A tryptophan in a loop near the end of the target chain is the most distinctive residue of this site, which also takes in a largely hydrophobic strand, neighbouring helices and several acidic side chains. The target is a DUF3368 domain-containing protein from Microcystis, and the binder is a 93-residue minibinder.

Target sequence: MIVVSDTSPINYLLLINQIDLLPRLFQQIIVPDVVRDEMVDPSAPLVLQQWIANPPPWFTVQTVSVVDETLDALDPGEQAAISLAQTLPADLLIIDERLGHHDSPSSDAHFWHPGFHGVA

Starting binder sequence: MKDEFRVEPTVLEEKEDTGVILARVIDKKTNKLHAEVMFVYIFEGEEVEVGGSLLILPKLVNLSDPEDRKKVRAGYEVAFEEVKKIIEERKKQ

The predicted pose of the binder on its target:
């Protein structure tokens, strides 16, 4: 089974100490080189930078040589992940639910209060 | 609109303040898997943060097609409504 991921899935699972779900559900996770570059960037969350410095054996980086130009509206990591999944081809693609939202801040959280109605 | 999908949720993990739910989204017409959504959530007092809504998409989904993106979003919304019920029920415990 070939599974490609974007940056955000890995970031979220690391922040809540659930990164081990990935090897439990999938044998290998492949990310594009663009996604790896996002993780090592000094502006990335520190937990992500520290994790990528010593990646586990189930995590692999692959160069994307064919980019789907119809995806120019997506952020570069999403574009690269989708392009890589098309090229392999991958059996699964893991991405953030914010499909096509390239101006989003780094806040992906949804808050609600179970006792309060009408709060998004 | 969202009538095309049904959702089969599975609780994958429950820890002190966190949980993970995998929602399988099924196309009612074909009875085939449309997508899976992994919801990662955290209790913060009276509030719940859903921070890792992850789409797990099979290779037949074409994200370059706007119609496929609309279906993925519709399936996600149906899954989220079902998962909210599960999280709220856990909160009462």
């Amino acid at each position: 089974m070939i599974v490609v991921s974007d940056t955000s899935p890995i970031n979220y699972l690391l922040l809540i100490n659930q990164i081990d779900l990935l090897p439990r559900l999938f044998q290998q996770i492949i990310v594009p080189d663009v996604v790896r570059d996002e993780m090592v960037d000094p502006s990335a969350p520190l937990v992500l930078q520290q994790w990528i410095a010593n990646p586990p054996p189930w995590f692999t980086v692959q160069t994307v040589s064919v980019v789907d130009e119809t995806l120019d509206a997506l952020d570069p990591g999403e574009q690269a992940a989708i392009s890589l999944a098309q090229t392999l081809p991958a059996d699964l693609l893991i991405i953030d639910e914010r499909l096509g939202h390239h101006d989003s801040p780094s806040s992906d959280a949804h808050f609600w209060h179970p006792g309060f109605h009408g709060v998004a | 609109m969202k009538d095309e999908f049904r959702v089969e949720p599975t609780v994958l993990e429950e820890k002190e303040d966190t949980g993970v739910i995998l929602a399988r989204v099924i196309d009612k017409k074909t009875n085939k898997l449309h997508a899976e959504v992994m919801f990662v959530y955290i209790f913060e007092g009276e509030e719940v943060e859903v921070g890792g809504s992850l789409l797990i998409l099979p290779k037949l989904v074409n994200l370059s097609d706007p119609e496929d993106r609309k279906k993925v979003r519709a399936g996600y919304e149906v899954a989220f409504e079902e998962v909210k019920k599960i999280i709220e029920e856990r909160k009462k415990q």

At the start, the binder's fourth strand and the loop after it form backbone hydrogen bonds with target Asp91, Leu93, Ile95 and Glu97. The same strand and the binder's helix also rest against the tryptophan, target Trp112. Every swap is made in the binder, on the running best. All structures and outcomes here are computed predictions, plausible but not confirmed by measurement.

## Trial 1: Glu49→Tyr and Leu55→Met

Binder Glu49 lies against target Ala109 and Phe111, while binder Leu55 pairs its backbone with target Ile95 and touches Asp96, Glu97 and Leu99. Swapping them for tyrosine and methionine leaves predicted affinity about the same, so neither is kept.

Tyr49 only grazes target Tyr12, and Met55 moves onto target Phe26 and Leu92. Binder Leu54 takes over the bond to target Ile95, suggesting that the strand can slide by one residue at little cost.

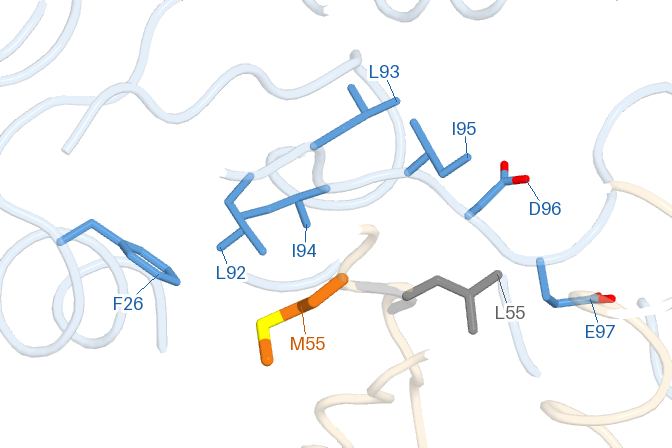
Leu55→Met, with the old side chain in gray, the new in orange, and target residues including Phe26, Leu92 and Ile95 in blue. In every panel, a dashed line is a polar contact in that particular model; the discussion ignores those that don't recur across predictions.

## Trial 2: Glu14→Leu

Glu14, in the binder's first strand, has no stable contact with the target. Leucine here is predicted to boost binding and enters the running best.

Leu14 makes no lasting contact either. The binder shifts, its Glu49 leaving target Phe111 and its Arg73 losing a hydrogen bond to the backbone of target Glu97. These contacts do not explain the gain.

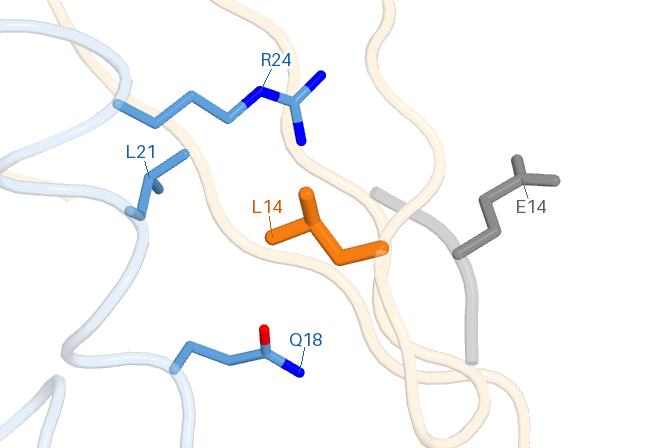
Glu14→Leu, shown with target Gln18, Leu21 and Arg24.

## Trial 3: Lys15→Met and Glu49→Ile

Two charged binder residues become hydrophobic: Lys15, a loop residue that brushes target Asn17 and Gln18, and Glu49, which now rests on target Trp112. Predicted affinity is much lower, and both swaps are dropped.

In the altered pose, Met15 skims target Gln18 and Ile49 has no consistent partner. Lost packing on the tryptophan may contribute, but the effects of the two swaps cannot be separated.

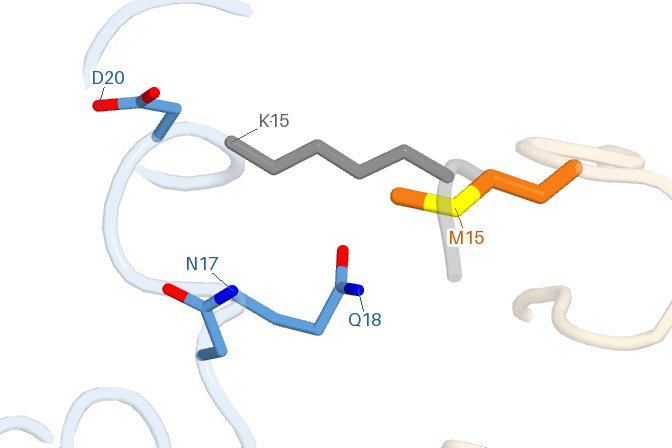
Lys15→Met, shown with target Asn17, Gln18 and Asp20.

## Trial 4: Val50→Ile

Val50, in the binder's fourth strand, is in marginal contact with target Trp112. Lengthening it to isoleucine has little effect on predicted binding, and valine stays.

The binder moves, leaving Ile50 without a regular contact and bringing its Leu12 onto target Leu25. The side chain at position 50 probably contributes little in this pose.

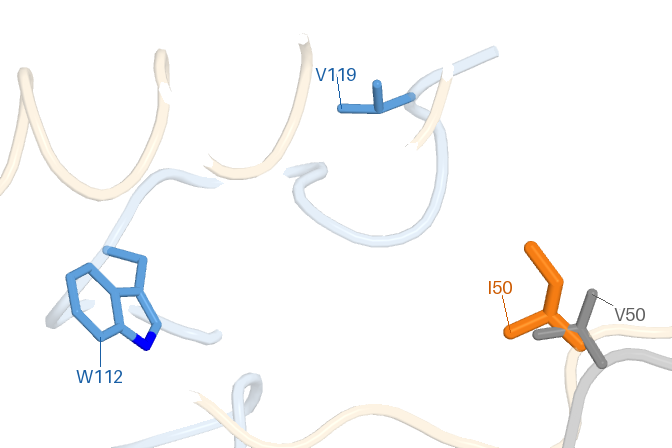
Val50→Ile, shown with target Trp112 and Val119.

## Trial 5: Leu63→Tyr

Leu63 sits in the loop after the binder's fourth strand, against Ile82 of a target helix. The swap to tyrosine is predicted to diminish binding and is not retained.

Tyr63 keeps that contact and also reaches target Ile95, while binder Leu12 meets target Leu25. Despite the wider reach, a rigid ring with a polar hydroxyl may suit this aliphatic patch less well than leucine does.

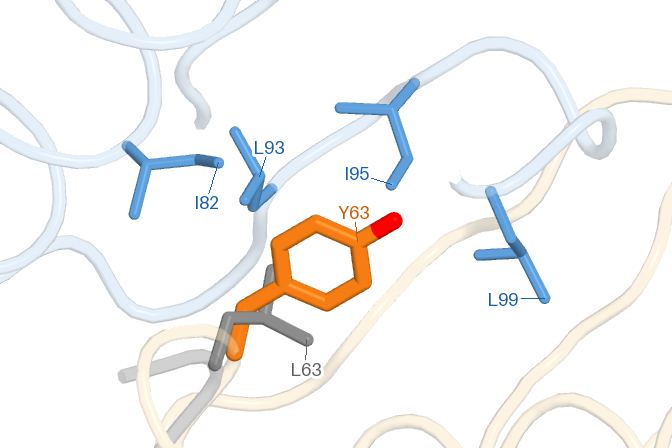
Leu63→Tyr, shown with target Ile82, Leu93, Ile95 and Leu99.

## Trial 6: Ile56→Gln

Ile56, on the binder's fourth strand, nestles against target Phe26, Leu92 and Ile94. With glutamine in its place, predicted affinity is far lower, so isoleucine remains.

Gln56 leaves this hydrophobic cluster and forms a backbone bond with target Leu93, as the bond to target Ile95 passes from binder Leu55 to Leu54. A similar slide is tolerated in trial 1, so the likelier cause is the exchange of a well-packed nonpolar side chain for an amide that is costly to bury.

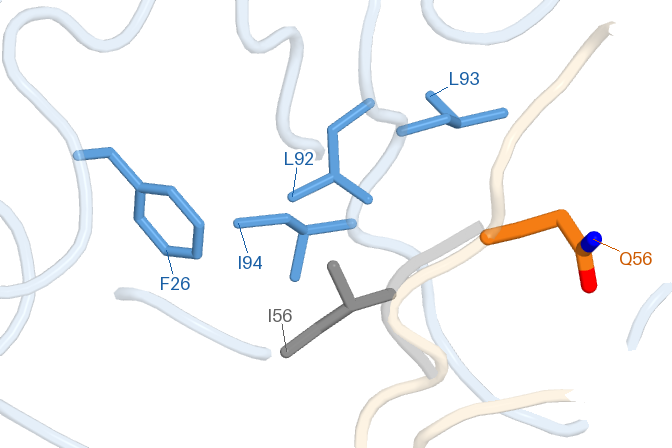
Ile56→Gln, shown with target Phe26, Leu92, Leu93 and Ile94.

## Trial 7: Ser64→Ala

Binder loop residue Ser64 forms hydrogen bonds with target Asp68 and Gln86. Alanine, which lacks the hydroxyl, is predicted to diminish binding, and the running best stands.

Ala64 makes only glancing contact with target Thr70 and Leu71. The missing hydrogen bonds probably account for the loss, pointing to a preference for a polar side chain here.

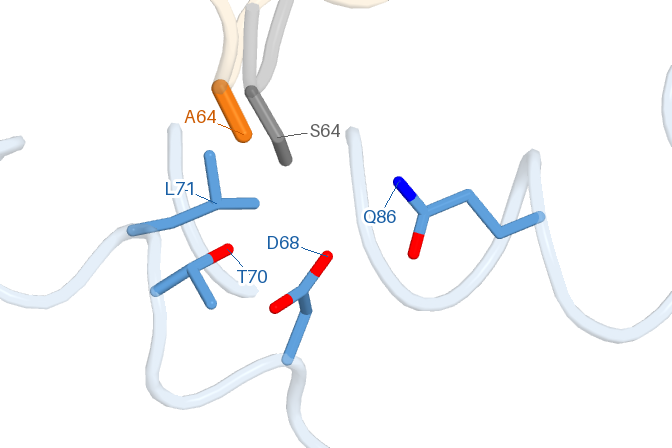
Ser64→Ala, shown with target Asp68, Thr70, Leu71 and Gln86.

## Trial 8: Ser64→Pro and Phe80→Ile

Proline replaces binder Ser64, the partner of target Asp68 and Gln86, and isoleucine replaces Phe80, a binder helix residue that now lacks a stable target contact. The pair is predicted to diminish binding sharply and is discarded.

Pro64 has no lasting contact, Ile80 meets target Trp112, and the fourth strand slides again. Proline cannot donate serine's hydrogen bonds and restricts the loop, while isoleucine could disturb packing around the helix; either may be responsible.

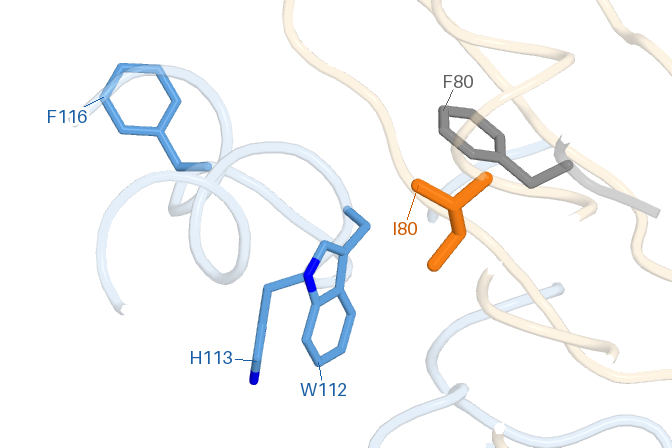
Phe80→Ile, shown with target Trp112, His113 and Phe116.

## Trial 9: Tyr76→Arg

Tyr76, in the binder's helix, leans on target Glu97. Predicted affinity is lower with arginine, so tyrosine is kept.

Arg76 still touches target Glu97 and forms salt bridges with it and with target Asp108, in a shifted pose. Exposed charge pairs often yield little net energy because water competes for them, and here they may not repay the loss of the aromatic ring.

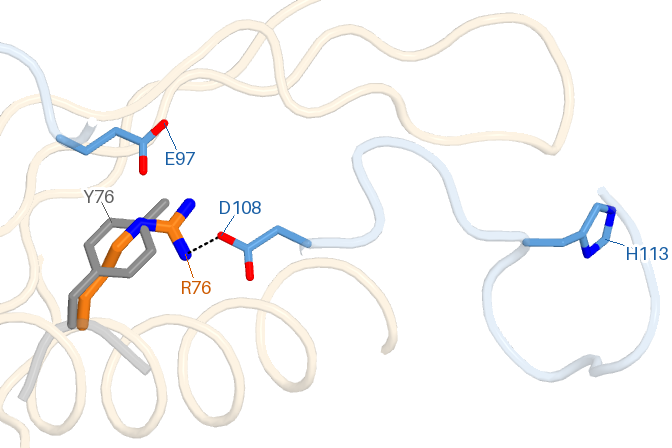
Tyr76→Arg, shown with target Glu97, Asp108 and His113.

## Trial 10: Gly52→Ser

Gly52, in the binder's fourth strand, forms a hydrogen bond to target Tyr12 through its backbone. The swap to serine is predicted to boost binding and is carried forward alongside Leu14.

Ser52 now lies against target Tyr12. As the pose adjusts, binder Met38 reaches target Leu13 and binder Leu55 gives up its packing against target Ile95. Serine may help by adding a small contact surface and making the strand less flexible.

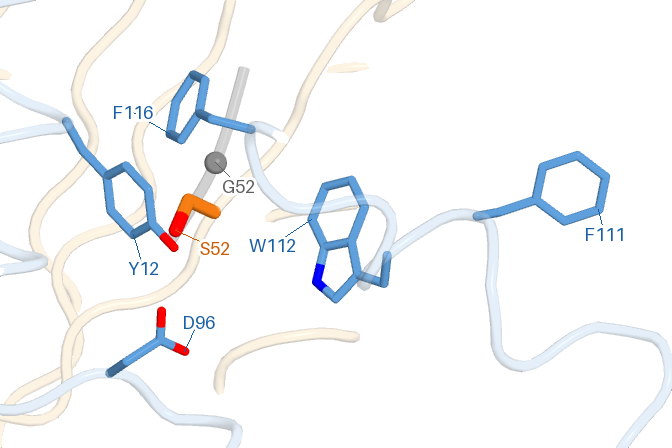
Gly52→Ser, shown with target residues including Tyr12, Asp96 and Trp112.

## Trial 11: Leu57→Asn and Ser64→Lys

Both swaps fall in the loop after the binder's fourth strand. Leu57 pairs its backbone with target Leu93 and touches target Ile95, while Ser64 now bonds to target Asp68 and Thr70. With asparagine and lysine in these places, predicted affinity is higher, and both join the running best.

Asn57 only brushes target Asp91. Lys64 lies along target Leu71, forming a salt bridge with target Asp68 and a hydrogen bond with target Gln86. The binder resettles, bringing its Leu12 onto target Leu21 and Leu25, while its Ser52 leaves target Tyr12 and its Ser53 loses the backbone bond to target Glu97. Lysine's long chain and charged tip plausibly suit this mixed surface, though neither swap is tested alone.

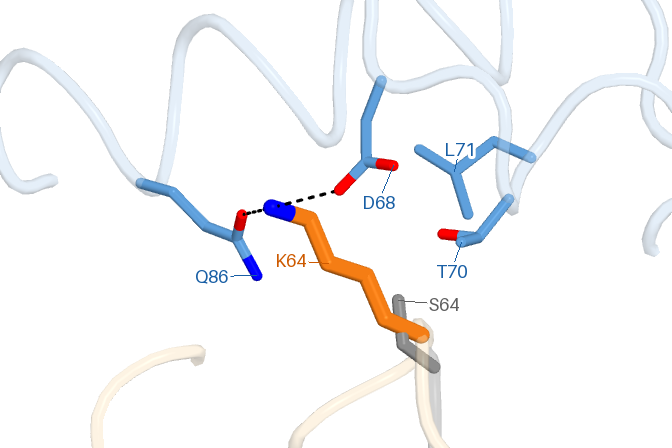
Ser64→Lys, shown with target Asp68, Thr70, Leu71 and Gln86.

## Trial 12: Ser52→Asp and Asn62→Gln

Binder Ser52, now against target Glu97, becomes aspartate, and binder loop residue Asn62, which grazes target Gln86, becomes glutamine. Predicted affinity is far lower, and neither swap is adopted.

The binder can no longer be placed reliably, so no new contacts can be assigned. Repulsion between Asp52 and target Asp96 and Glu97 is a reasonable guess, but a role for Gln62 is not excluded.

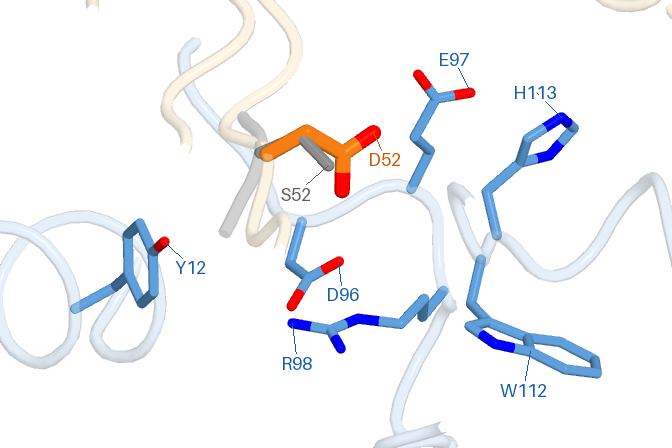
Ser52→Asp, shown with target residues including Tyr12, Asp96, Glu97 and Arg98.

## Trial 13: Glu47→Asp

Glu47, early in the binder's fourth strand, has no persistent target contact in the running best. Shortening it to aspartate leaves predicted affinity essentially unchanged, and the swap is set aside.

Asp47 likewise finds no partner. Keeping the same charge at an unengaged position probably changes little for the target.

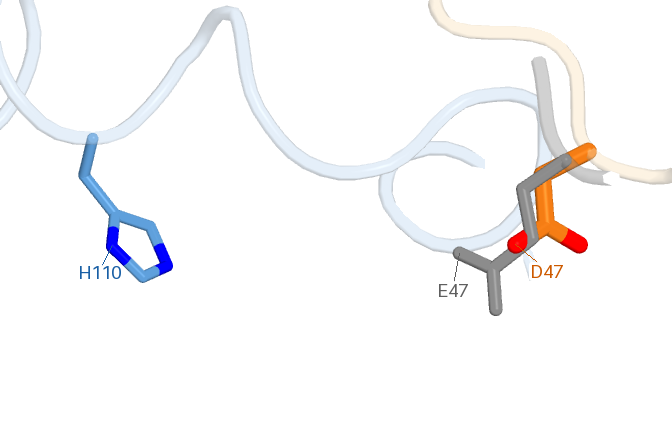
Glu47→Asp, shown with target His110.

## Trial 14: Glu13→Asp and Glu47→Asp

The swap at the unengaged binder Glu47 is repeated, together with the same shortening of Glu13, a first-strand residue that touches target Gln18 and Leu21 and forms a salt bridge with target Arg24. Predicted binding holds about level, and the running best is unchanged.

Asp13 retains only the contact with target Gln18, Asp47 stays free, and binder Leu12 loses target Leu21. The salt bridge therefore appears dispensable.

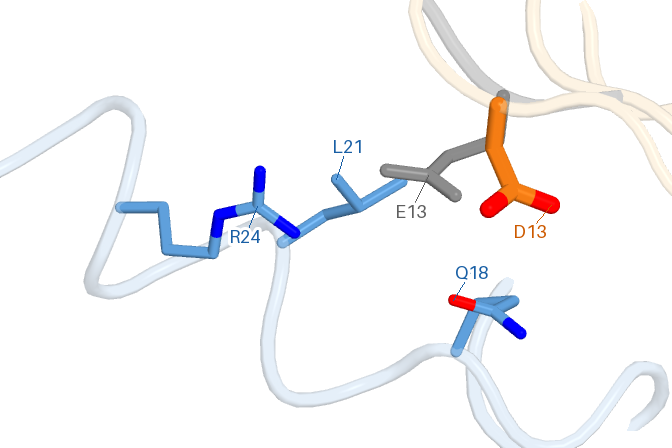
Glu13→Asp, shown with target Gln18, Leu21 and Arg24.

## Trial 15: Met38→Phe and Leu63→Trp

Met38, in the binder's third strand, contacts target Pro9 and Leu13, and binder Leu63 contacts target Ile82 and Leu99. Making both aromatic is predicted to diminish binding, so neither swap is kept.

The old contacts persist, with Phe38 adding target Leu21 and Trp63 adding target Leu93 and Ile95. However, binder Leu54 comes away from target Glu97 and Leu99, and binder Pro58 from target Asp91. A bulky ring at position 63 may displace its neighbours, consistent with the poorer prediction for tyrosine there, although Phe38 could share the blame.

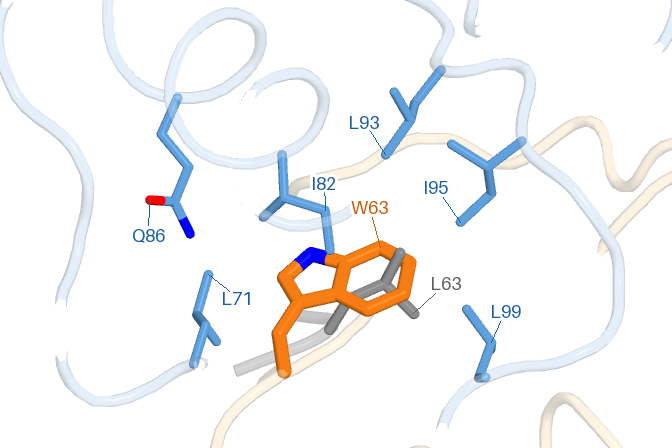
Leu63→Trp, shown with target residues including Ile82, Leu93, Ile95 and Leu99.

## Trial 16: Leu12→Ala

Leu12, in the binder's first strand, rests on Leu21 and Leu25 of a target helix. Trimming it to alanine makes no clear difference to predicted affinity, and leucine stays.

Ala12 scarcely reaches target Leu21 and Arg24, but binder Leu22 now meets target Leu25, and binder Ile42 meets target Ile16. These other hydrophobic residues may make up for the lost packing.

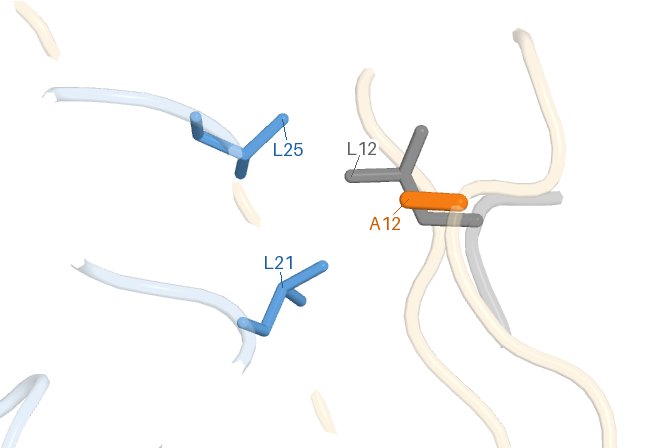
Leu12→Ala, shown with target Leu21 and Leu25.

## The final design and what the target favors

The overall best is the design from trial 11, carrying Glu14→Leu, Gly52→Ser, Leu57→Asn and Ser64→Lys. Its predicted affinity is much higher than that of the start, and its interface is modelled with confidence.

Final binder sequence: MKDEFRVEPTVLELKEDTGVILARVIDKKTNKLHAEVMFVYIFEGEEVEVGSSLLINPKLVNLKDPEDRKKVRAGYEVAFEEVKKIIEERKKQ

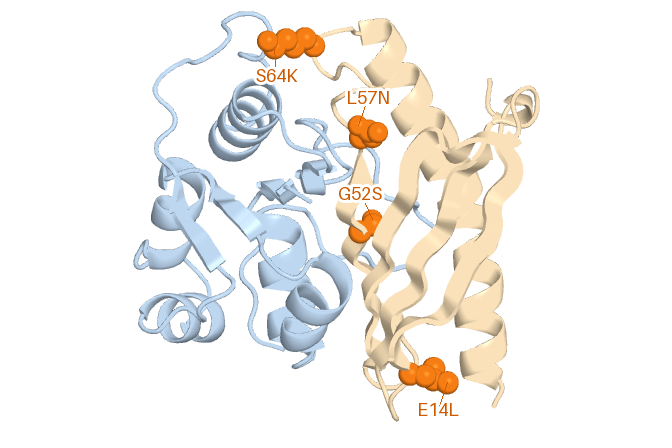
The final complex, with the target in pale blue, the binder in pale orange and the side chains that differ from the start as orange spheres.

The predictions favor a binder strand that pairs with the target's strand and keeps hydrophobic side chains at positions 54 to 56. In the final model, binder Leu54 and Ile56 form backbone bonds with target Ile95 and Leu93, while binder Leu55 covers target Phe26, Leu92 and Ile94. Binder Met38 and Val40 add nonpolar packing around target Leu13. Target Trp112, prominent at the start, is no longer a main contact.

Around this core, the predictions favor leucine at binder position 63 and a hydrogen-bond donor at 64 that reaches target Asp68 and Gln86, lysine in the best design. Near target Glu97, they prefer a small, neutral serine at binder position 52 and tyrosine over arginine at 76. Binder Leu14 helps for reasons the contacts do not reveal, while positions 12, 13, 47 and 50 tolerate the swaps tried.

The predictions argue against glutamine at binder position 56, aromatic bulk at 63, loss of the polar group at 64 and, less certainly, a negative charge at 52. Extra contacts alone do not raise predicted affinity: this target appears to favor side chains that match the size and polarity of the surface they meet.